Editing a nanobody against ribosome hibernation promoting factor

The starting design was a 118-residue nanobody that sat with all three CDR loops against ribosome hibernation promoting factor from Thermodesulfobacteriota. The structures and binding outcomes described here were all predicted by computer, not measured.

Target sequence: MMDFNFTFKGLDTSEAIKQYAEKKISKFEKYFEGPVNVQIVFRREKFREIVEIILKGDGEVLVAKEETSDIYEAIDLAYETLEKQVKKLKEKRKEFRKGKTVEISEEASSPNYEIKKIEVNHLSTTEAIKWLQKNHKESFLIFYNTDYDKLCVAYIKDDKPVVLVPEFA

Starting nanobody: QVQLQESGGGLVQPGGSLRLSCAASGSTSSIHHMGWYRQVPGKERELVATISIHDLTGFADSARGRFTISRGNAKNTVYLQMNNLKPEDTAVYYCWSATRTTKPVETWGQGTQVTVSS

Backbone model:
């Protein structure tokens, strides 16, 4: 089930444009198991028609931003951009069931510490725990937790798995 | 090579109405957007209203609810219906168009004076 939210900036609302975008983007519903939130922003700046679409579902966030002189073309291009992302997501889900891959990039810093950038996958709590238990050498796992819809940390303490669910104070 | 010809400007009392017309001629088949801008002396031109070939309209906040924009039957003419005019609407109104290309070409009319005063 997809829940659409439309915003129009610099042009008036149009049921025709909403319906066209809904019809195109609804084709992605079959790739999601849970609810999908869809935010679509239509913006006109002089002769520029700009479409930004954000899909949030199954712990994933997919984004497309396209600009043309024709709003229907912009929607079609945004659909194509999202389609590429959905196919990429499907491939990542296959690879993840074989194990989590953490990509690390290192940036130099002046103090006695290092800054590293990592890529995280979307996982349920149980998937994260299973991965961590299967990969005994890893100290911890940072993942986007689909059960809590937020970034979490999993680790093993005294032979027991622990999952940290951050909260803002 | 698009030419734009405005008409319909003039003097009107506050609360009154005017209808501006803009006729496009020349290479009009490539026009994708048409609209109206206005300029008060000493200020930058500002958007009033736009309309695309799909009849999708847009308005500046100052015009929303008071002005409407529409196309003529031949689609080479646009109209700006201005209602409930206020002294701050006094300006030179320019018809504007843009083509649908990777390098859009903008065209401006010569402008028509609208004066709102008692």
């Amino acid at each position: 089930m997809m829940d659409f939210n439309f915003t129009f900036k610099g042009l008036d609302t149009s049921e025709a444009i909403k319906q066209y975008a809904e019809k195109k983007i609804s084709k992605f519903e079959k790739y999601f198991e849970g609810p999908v939130n869809v935010q679509i922003v239509f913006r006109r700046e002089k002769f520029r028609e700009i479409v930004e679409i954000i899909l949030k579902g199954d712990g994933e966030v997919l984004v497309a931003k396209e600009e043309t002189s024709d709003i229907y073309e912009a929607i079609d291009l945004a659909y194509e951009t999202l389609e590429k992302q959905v196919k990429k997501l499907k491939e990542k889900r296959k690879e993840f069931r074989k194990g989590k891959t953490v990509e690390i990039s290192e940036e130099a810093s002046s103090p006695n510490y290092e800054i590293k950038k990592i890529e995280v996958n979307h996982l349920s709590t149980t998937e994260a725990i299973k991965w961590l238990q299967k990969n005994h050498k890893e100290s911890f796992l940072i993942f986007y937790n689909t059960d809590y819809d937020k970034l979490c940390v999993a680790y093993i303490k005294d032979d027991k798995p622990v999952v940290l669910v951050p909260e803002f104070a | 090579q698009v030419q734009l010809q405005e008409s319909g400007g003039g003097l009107v009392q506050p609360g009154g109405s005017l209808r501006l017309s803009c006729a496009a001629s020349g290479s009009t088949s490539s026009i994708h957007h048409m609209g109206w801008y206005r300029q008060v002396p000493g200020k930058e031109r500002e958007l009033v209203a736009t309309i695309s070939i799909h009849d999708l309209t847009g308005f500046a906040d100052s015009a929303r609810g008071r002005f409407t924009i529409s196309r003529g039957n031949a689609k080479n003419t646009v109209y700006l219906q201005m209602n409930n005019l206020k002294p701050e609407d006094t300006a030179v109104y320019y018809c504007w168009s843009a083509t649908r290309t990777t390098k859009p070409v903008e065209t401006w009319g010569q402008g028509t004076q609208v004066t709102v005063s008692s």

Residues are numbered sequentially along each chain, not by an antibody scheme. The binder's His33, Trp96, Ala98, Pro104 and Glu106 gathered around the target's Phe47, while its His32, His54 and Arg100 met an acidic patch around target Asp70 and Glu73. CDR2 also reached the target's Asp12, Ile17 and Arg44.

With tyrosine in place of His33 and serine in place of Arg100, the first mutant was predicted to be a far inferior binder. His33 had rested on target Phe47 and hydrogen-bonded to Glu49, while Arg100 had formed salt bridges with target Asp70 and Glu73. The mutant could not be placed reliably, and either edit could have been responsible.

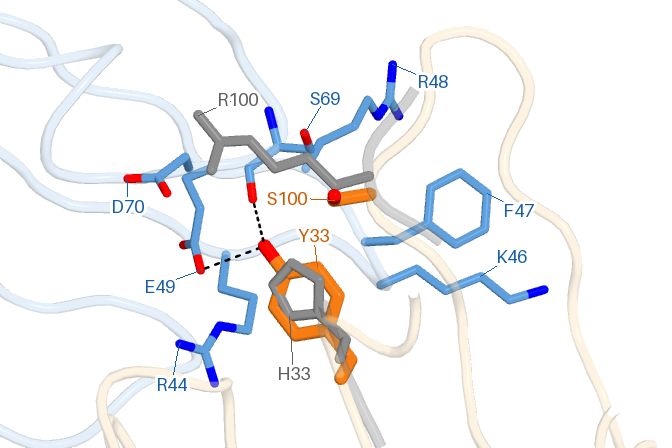
Tyrosine in place of His33 and serine in place of Arg100, with old side chains gray, new ones orange, and target residues including Phe47, Glu49 and Asp70 blue. Dashes in these pictures mark polar contacts in a single prediction; the text counts only contacts that most of the models share.

Modelling put isoleucine in place of Thr50 below the running best. The threonine had hydrogen-bonded to target Arg44, whereas isoleucine, lacking a hydroxyl, could only lean against it. A new contact between binder Leu56 and target Ile71 apparently did not repay that loss.

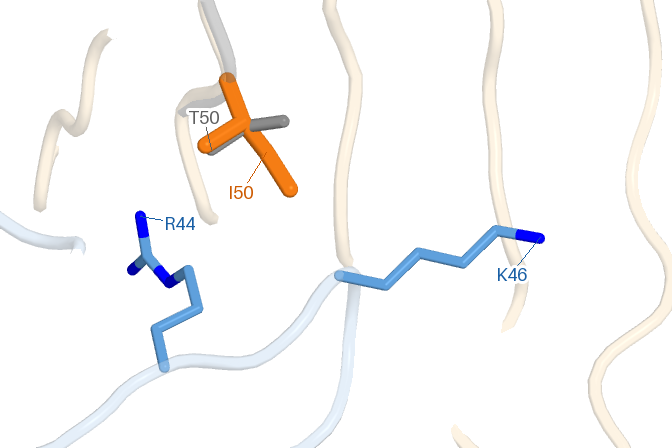
Isoleucine in place of Thr50, beside target Arg44 and Lys46.

Once the sequence held tyrosine in place of Ile53 and arginine in place of Thr57, predicted affinity was higher, and both edits were carried forward. Ile53 had only grazed target Asp70, but the larger tyrosine lay against target Leu123. Arg57 kept the backbone hydrogen bond to target Asp12 while giving up threonine's additional bond to it. The binder's His33 and Leu56 also gained contacts with target Ser69 and Ile71, respectively. This mutant alone could not show which edit helped.

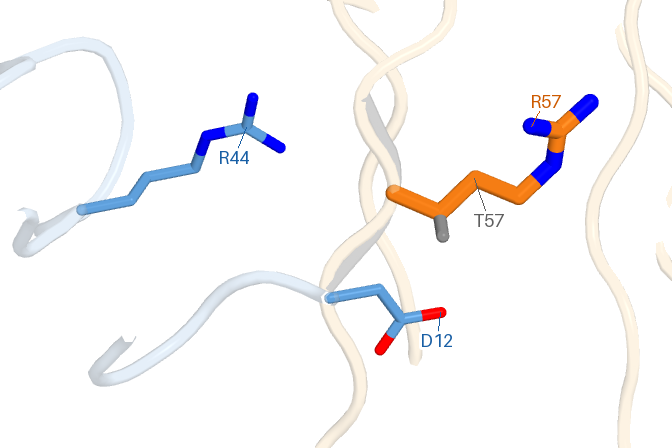
Arginine in place of Thr57, beside target Asp12 and Arg44.

With tyrosine in place of Arg100, the binder was expected to be inferior. In the running best, the arginine bridged to target Asp70 and Glu73 and hydrogen-bonded with Ser69, Val120 and Asn121. Tyrosine lay against target Ser69 and Asp70 and hydrogen-bonded to Glu73, but a neutral ring was probably a poor substitute for a positive charge among these acids.

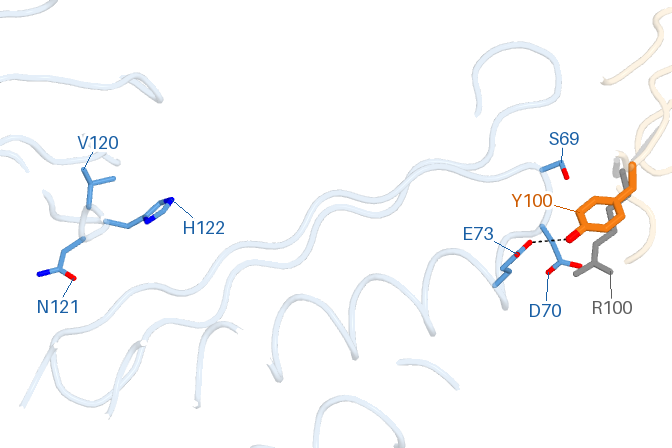
Tyrosine in place of Arg100, near target Ser69, Asp70, Glu73 and Asn121.

The prediction for threonine in place of Arg57, a return to the original residue, fell below the running best. Threonine regained its extra hydrogen bond to target Asp12, yet binder Leu56 lost touch with target Ile71. Arg57 therefore mattered, at least alongside Tyr53. Its charge may have suited the nearby aspartate, although no salt bridge appeared between them.

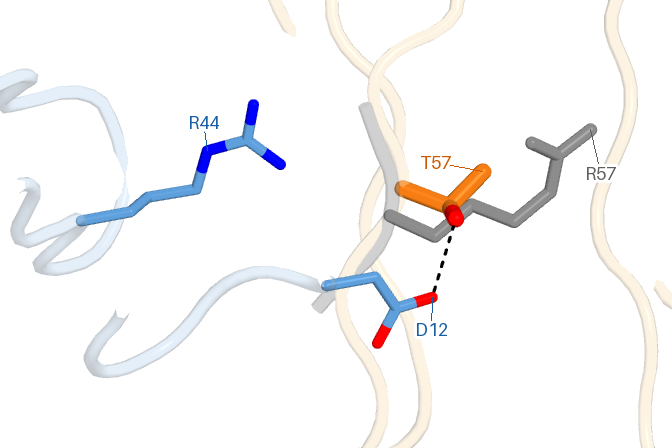
Threonine in place of Arg57, beside target Asp12 and Arg44.

Once arginine stood in place of Gly58 and histidine in place of Arg100, computed affinity was far lower. No dependable binding arrangement emerged. Gly58 had lain just within reach of target Gly10, Leu11, Asp12 and Arg44, where a long side chain might not fit. Histidine, shorter than arginine and mostly neutral, was also unlikely to preserve the salt bridges of Arg100. The two effects could not be separated.

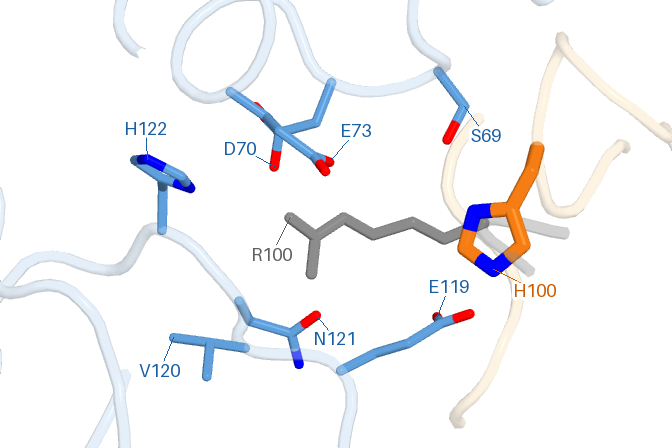
Histidine in place of Arg100, overlaid on the earlier pose near target Asp70, Glu73 and Asn121.

With valine in place of Gly58 and tyrosine in place of Arg100, the mutant was modelled as a much poorer binder. Its position on the target was uncertain. The same tyrosine alone had removed the salt bridges with a milder setback, which suggested that valine, close to the target's Gly10 to Asp12 loop, added the further damage.

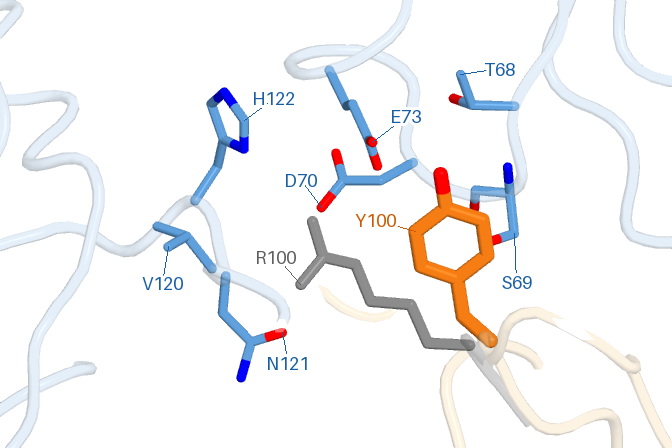
Tyrosine in place of Arg100, overlaid on the earlier pose near target Ser69, Asp70 and Glu73.

Modelling ranked aspartate in place of Ser52 above the running best, and the edit was kept. Serine had scarcely reached target Arg44 and Glu49. Aspartate settled against that arginine and formed a salt bridge, while binder His32 gained a hydrogen bond to target Asp70. These gains seemed to outweigh the cost of bringing a negative charge close to target Glu49.

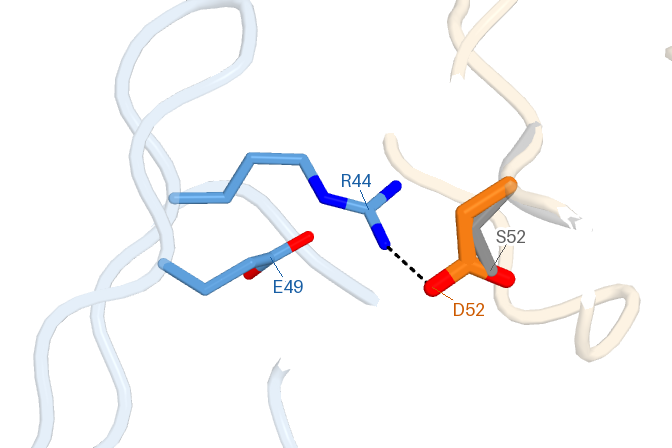
Aspartate in place of Ser52, beside target Arg44 and Glu49.

Once glycine was in place of Thr50 and histidine in place of Arg57, expected affinity dropped. Glycine lost the hydrogen bond to target Arg44 and hardly met it at all, while histidine retained the backbone bond to target Asp12. Earlier single edits at both positions had been unfavorable, so either could have contributed.

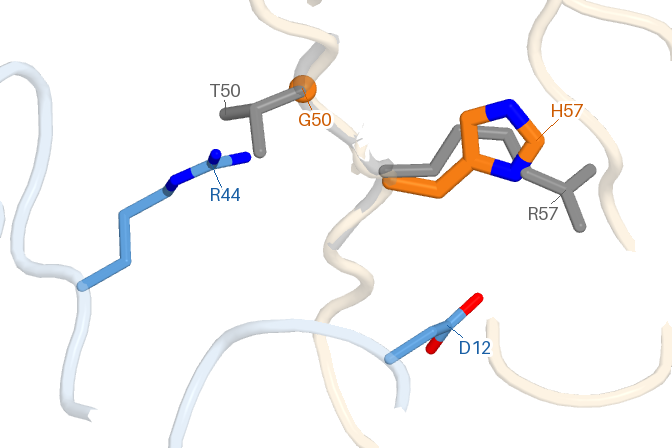
Glycine in place of Thr50 and histidine in place of Arg57, near target Asp12 and Arg44.

With tyrosine in place of Thr102, the binder was predicted to be roughly equivalent, and the edit was not kept. This CDR3 threonine had made no lasting contact, and even the larger tyrosine only brushed target Glu119, consistent with a position at the fringe of the interface.

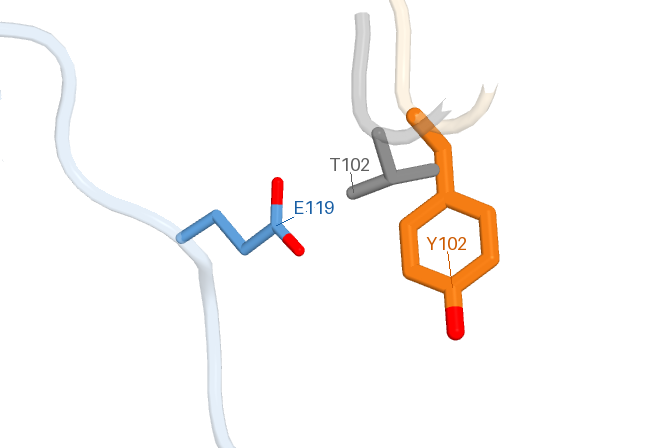
Tyrosine in place of Thr102, near target Glu119.

The calculation placed leucine in place of His32 behind the running best. Leucine lay against target Ser69 and Asp70 but could not supply histidine's hydrogen bond to the aspartate. Next door, binder His33 traded its hydrogen bond to target Glu49 for bonds to the backbone of target Phe47 and Ser69. Losing polar links to both acids plausibly explained the decline.

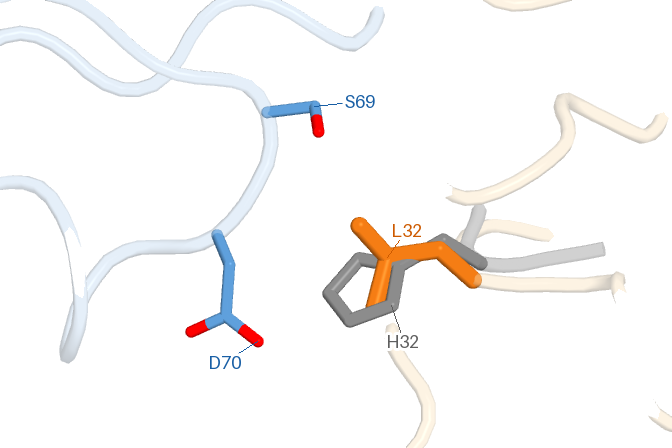
Leucine in place of His32, beside target Ser69 and Asp70.

Once valine alone was in place of Gly58, predicted affinity was far lower. As with every mutant lacking this glycine, no trustworthy complex emerged, and here no other edit shared the blame. The likeliest inference was that the space beside target Gly10, Leu11, Asp12 and Arg44 allowed little bulk, or that the binder needed glycine's backbone flexibility.

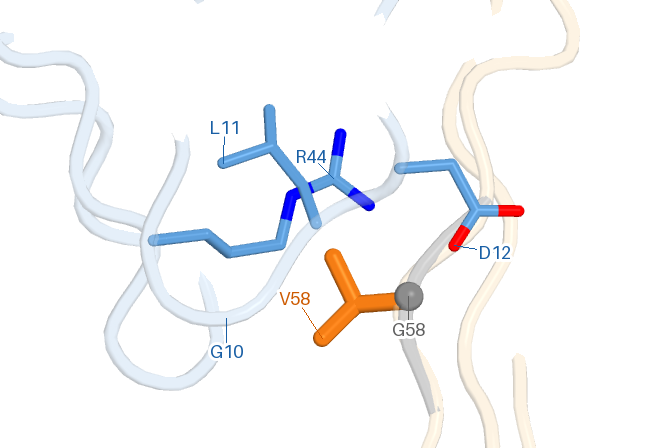
Valine in place of Gly58, overlaid on the earlier pose near target Gly10, Leu11, Asp12 and Arg44.

With tyrosine in place of Leu56, the mutant was expected to bind far more weakly. Leucine had nestled against target Ile17, its backbone hydrogen-bonding to target Arg44. The mutant's placement was too uncertain to reveal new contacts, but a larger ring with a polar tip may not have fitted this hydrophobic spot.

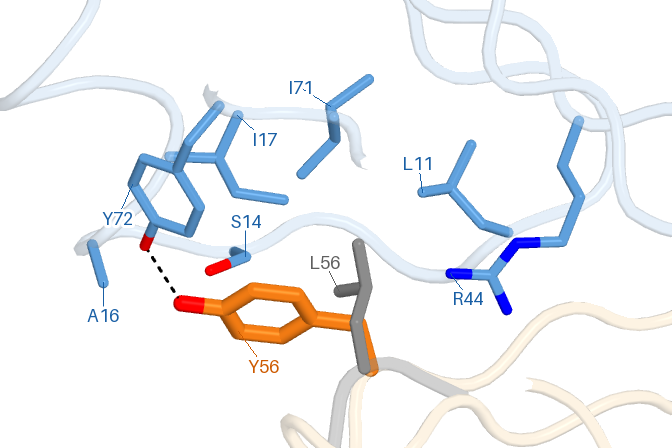
Tyrosine in place of Leu56, among target Leu11, Ile17, Arg44, Ile71 and Tyr72.

Modelling put serine in place of His33 far below the running best. Histidine had both pressed against target Phe47 and hydrogen-bonded to Glu49, whereas the small serine held on to nothing. Binder His32 also lost its grip on target Asp70, and framework Arg64 lost its salt bridge to target Asp12. New contacts with target Ser69 and Gly10 did not compensate, suggesting that His33 helped seat the wider interface.

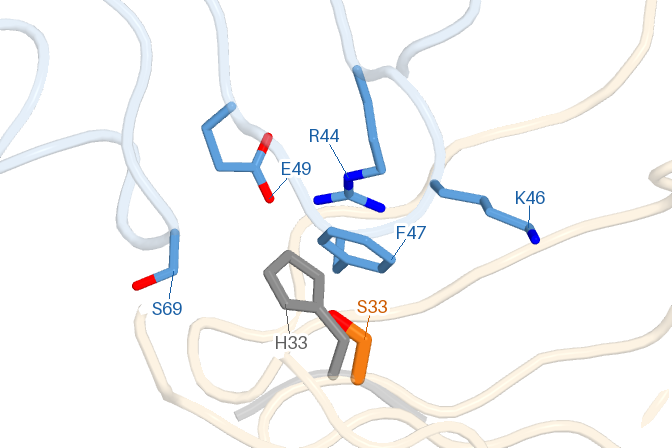
Serine in place of His33, near target Phe47, Glu49 and Ser69.

Once arginine was in place of His32, computed affinity fell steeply. The new contacts looked attractive: a salt bridge to target Glu73 and hydrogen bonds to Ser69 and Asn121. As with leucine, however, the hydrogen bond to target Asp70 disappeared, and binder His33 exchanged its bond to target Glu49 for backbone partners. That shared pattern may explain the direction of the change, but the contacts did not explain its size.

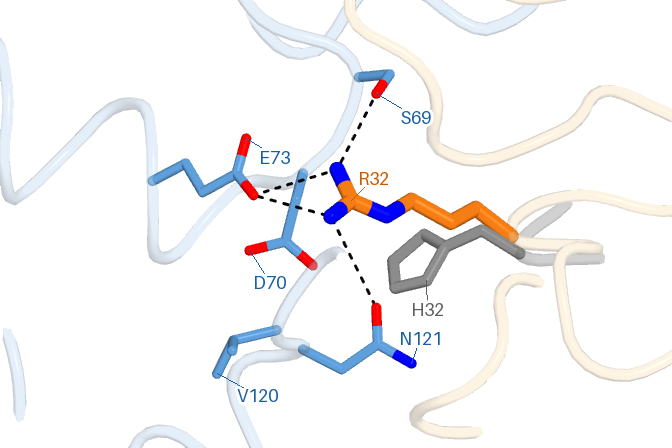
Arginine in place of His32, near target Ser69, Asp70, Glu73 and Asn121.

With alanine in place of Trp96, the binder was predicted to be inferior. The broad tryptophan ring had covered target Lys46 and Phe47, while alanine reached only the latter. The binder's Tyr37 and Thr50 picked up contact with that phenylalanine as its Pro104 lost it, but the rearrangement apparently could not replace the large aromatic surface.

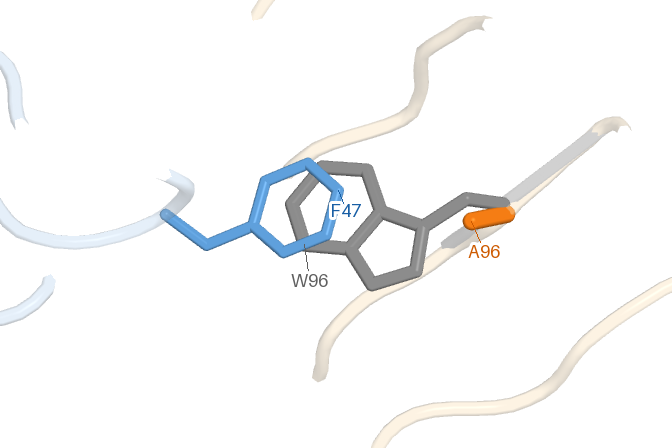
Alanine in place of Trp96, beside target Phe47.

The best design overall carried aspartate in place of Ser52, tyrosine in place of Ile53 and arginine in place of Thr57. It was predicted to bind better than the starting nanobody, with moderate confidence in its modelled interface.

Final nanobody: QVQLQESGGGLVQPGGSLRLSCAASGSTSSIHHMGWYRQVPGKERELVATIDYHDLRGFADSARGRFTISRGNAKNTVYLQMNNLKPEDTAVYYCWSATRTTKPVETWGQGTQVTVSS

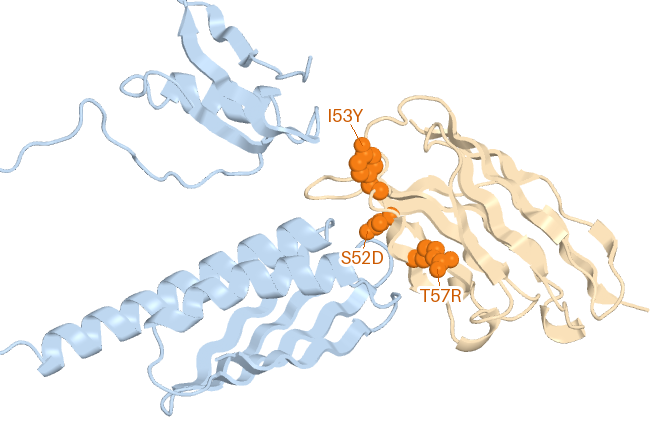
The whole final complex, with the target pale blue, the binder pale orange, and the side chains of binder Asp52, Tyr53 and Arg57 as orange spheres.

Taken together, the predictions favored a binder that surrounded target Phe47 and gave the nearby charges suitable partners. That meant a large aromatic at binder position 96, and histidines at 32 and 33 to hydrogen-bond with target Asp70 and Glu49. Target Arg44 was best served by a hydroxyl at binder position 50 and a negative charge at 52. Arginine was preferred at binder position 100, facing target Glu73, and at 57, beside target Asp12. The binder's His54, Phe59, Arg64, Ala98, Pro104 and Glu106 also made contacts but went untested, while Tyr53 had no demonstrated benefit of its own.

The predictions most strongly disfavored adding a side chain at binder Gly58, enlarging Leu56 to tyrosine, shrinking His33 to serine, or putting arginine in place of His32. They also went against trading the hydrogen bonds at binder positions 32 and 50 for hydrophobic contact alone.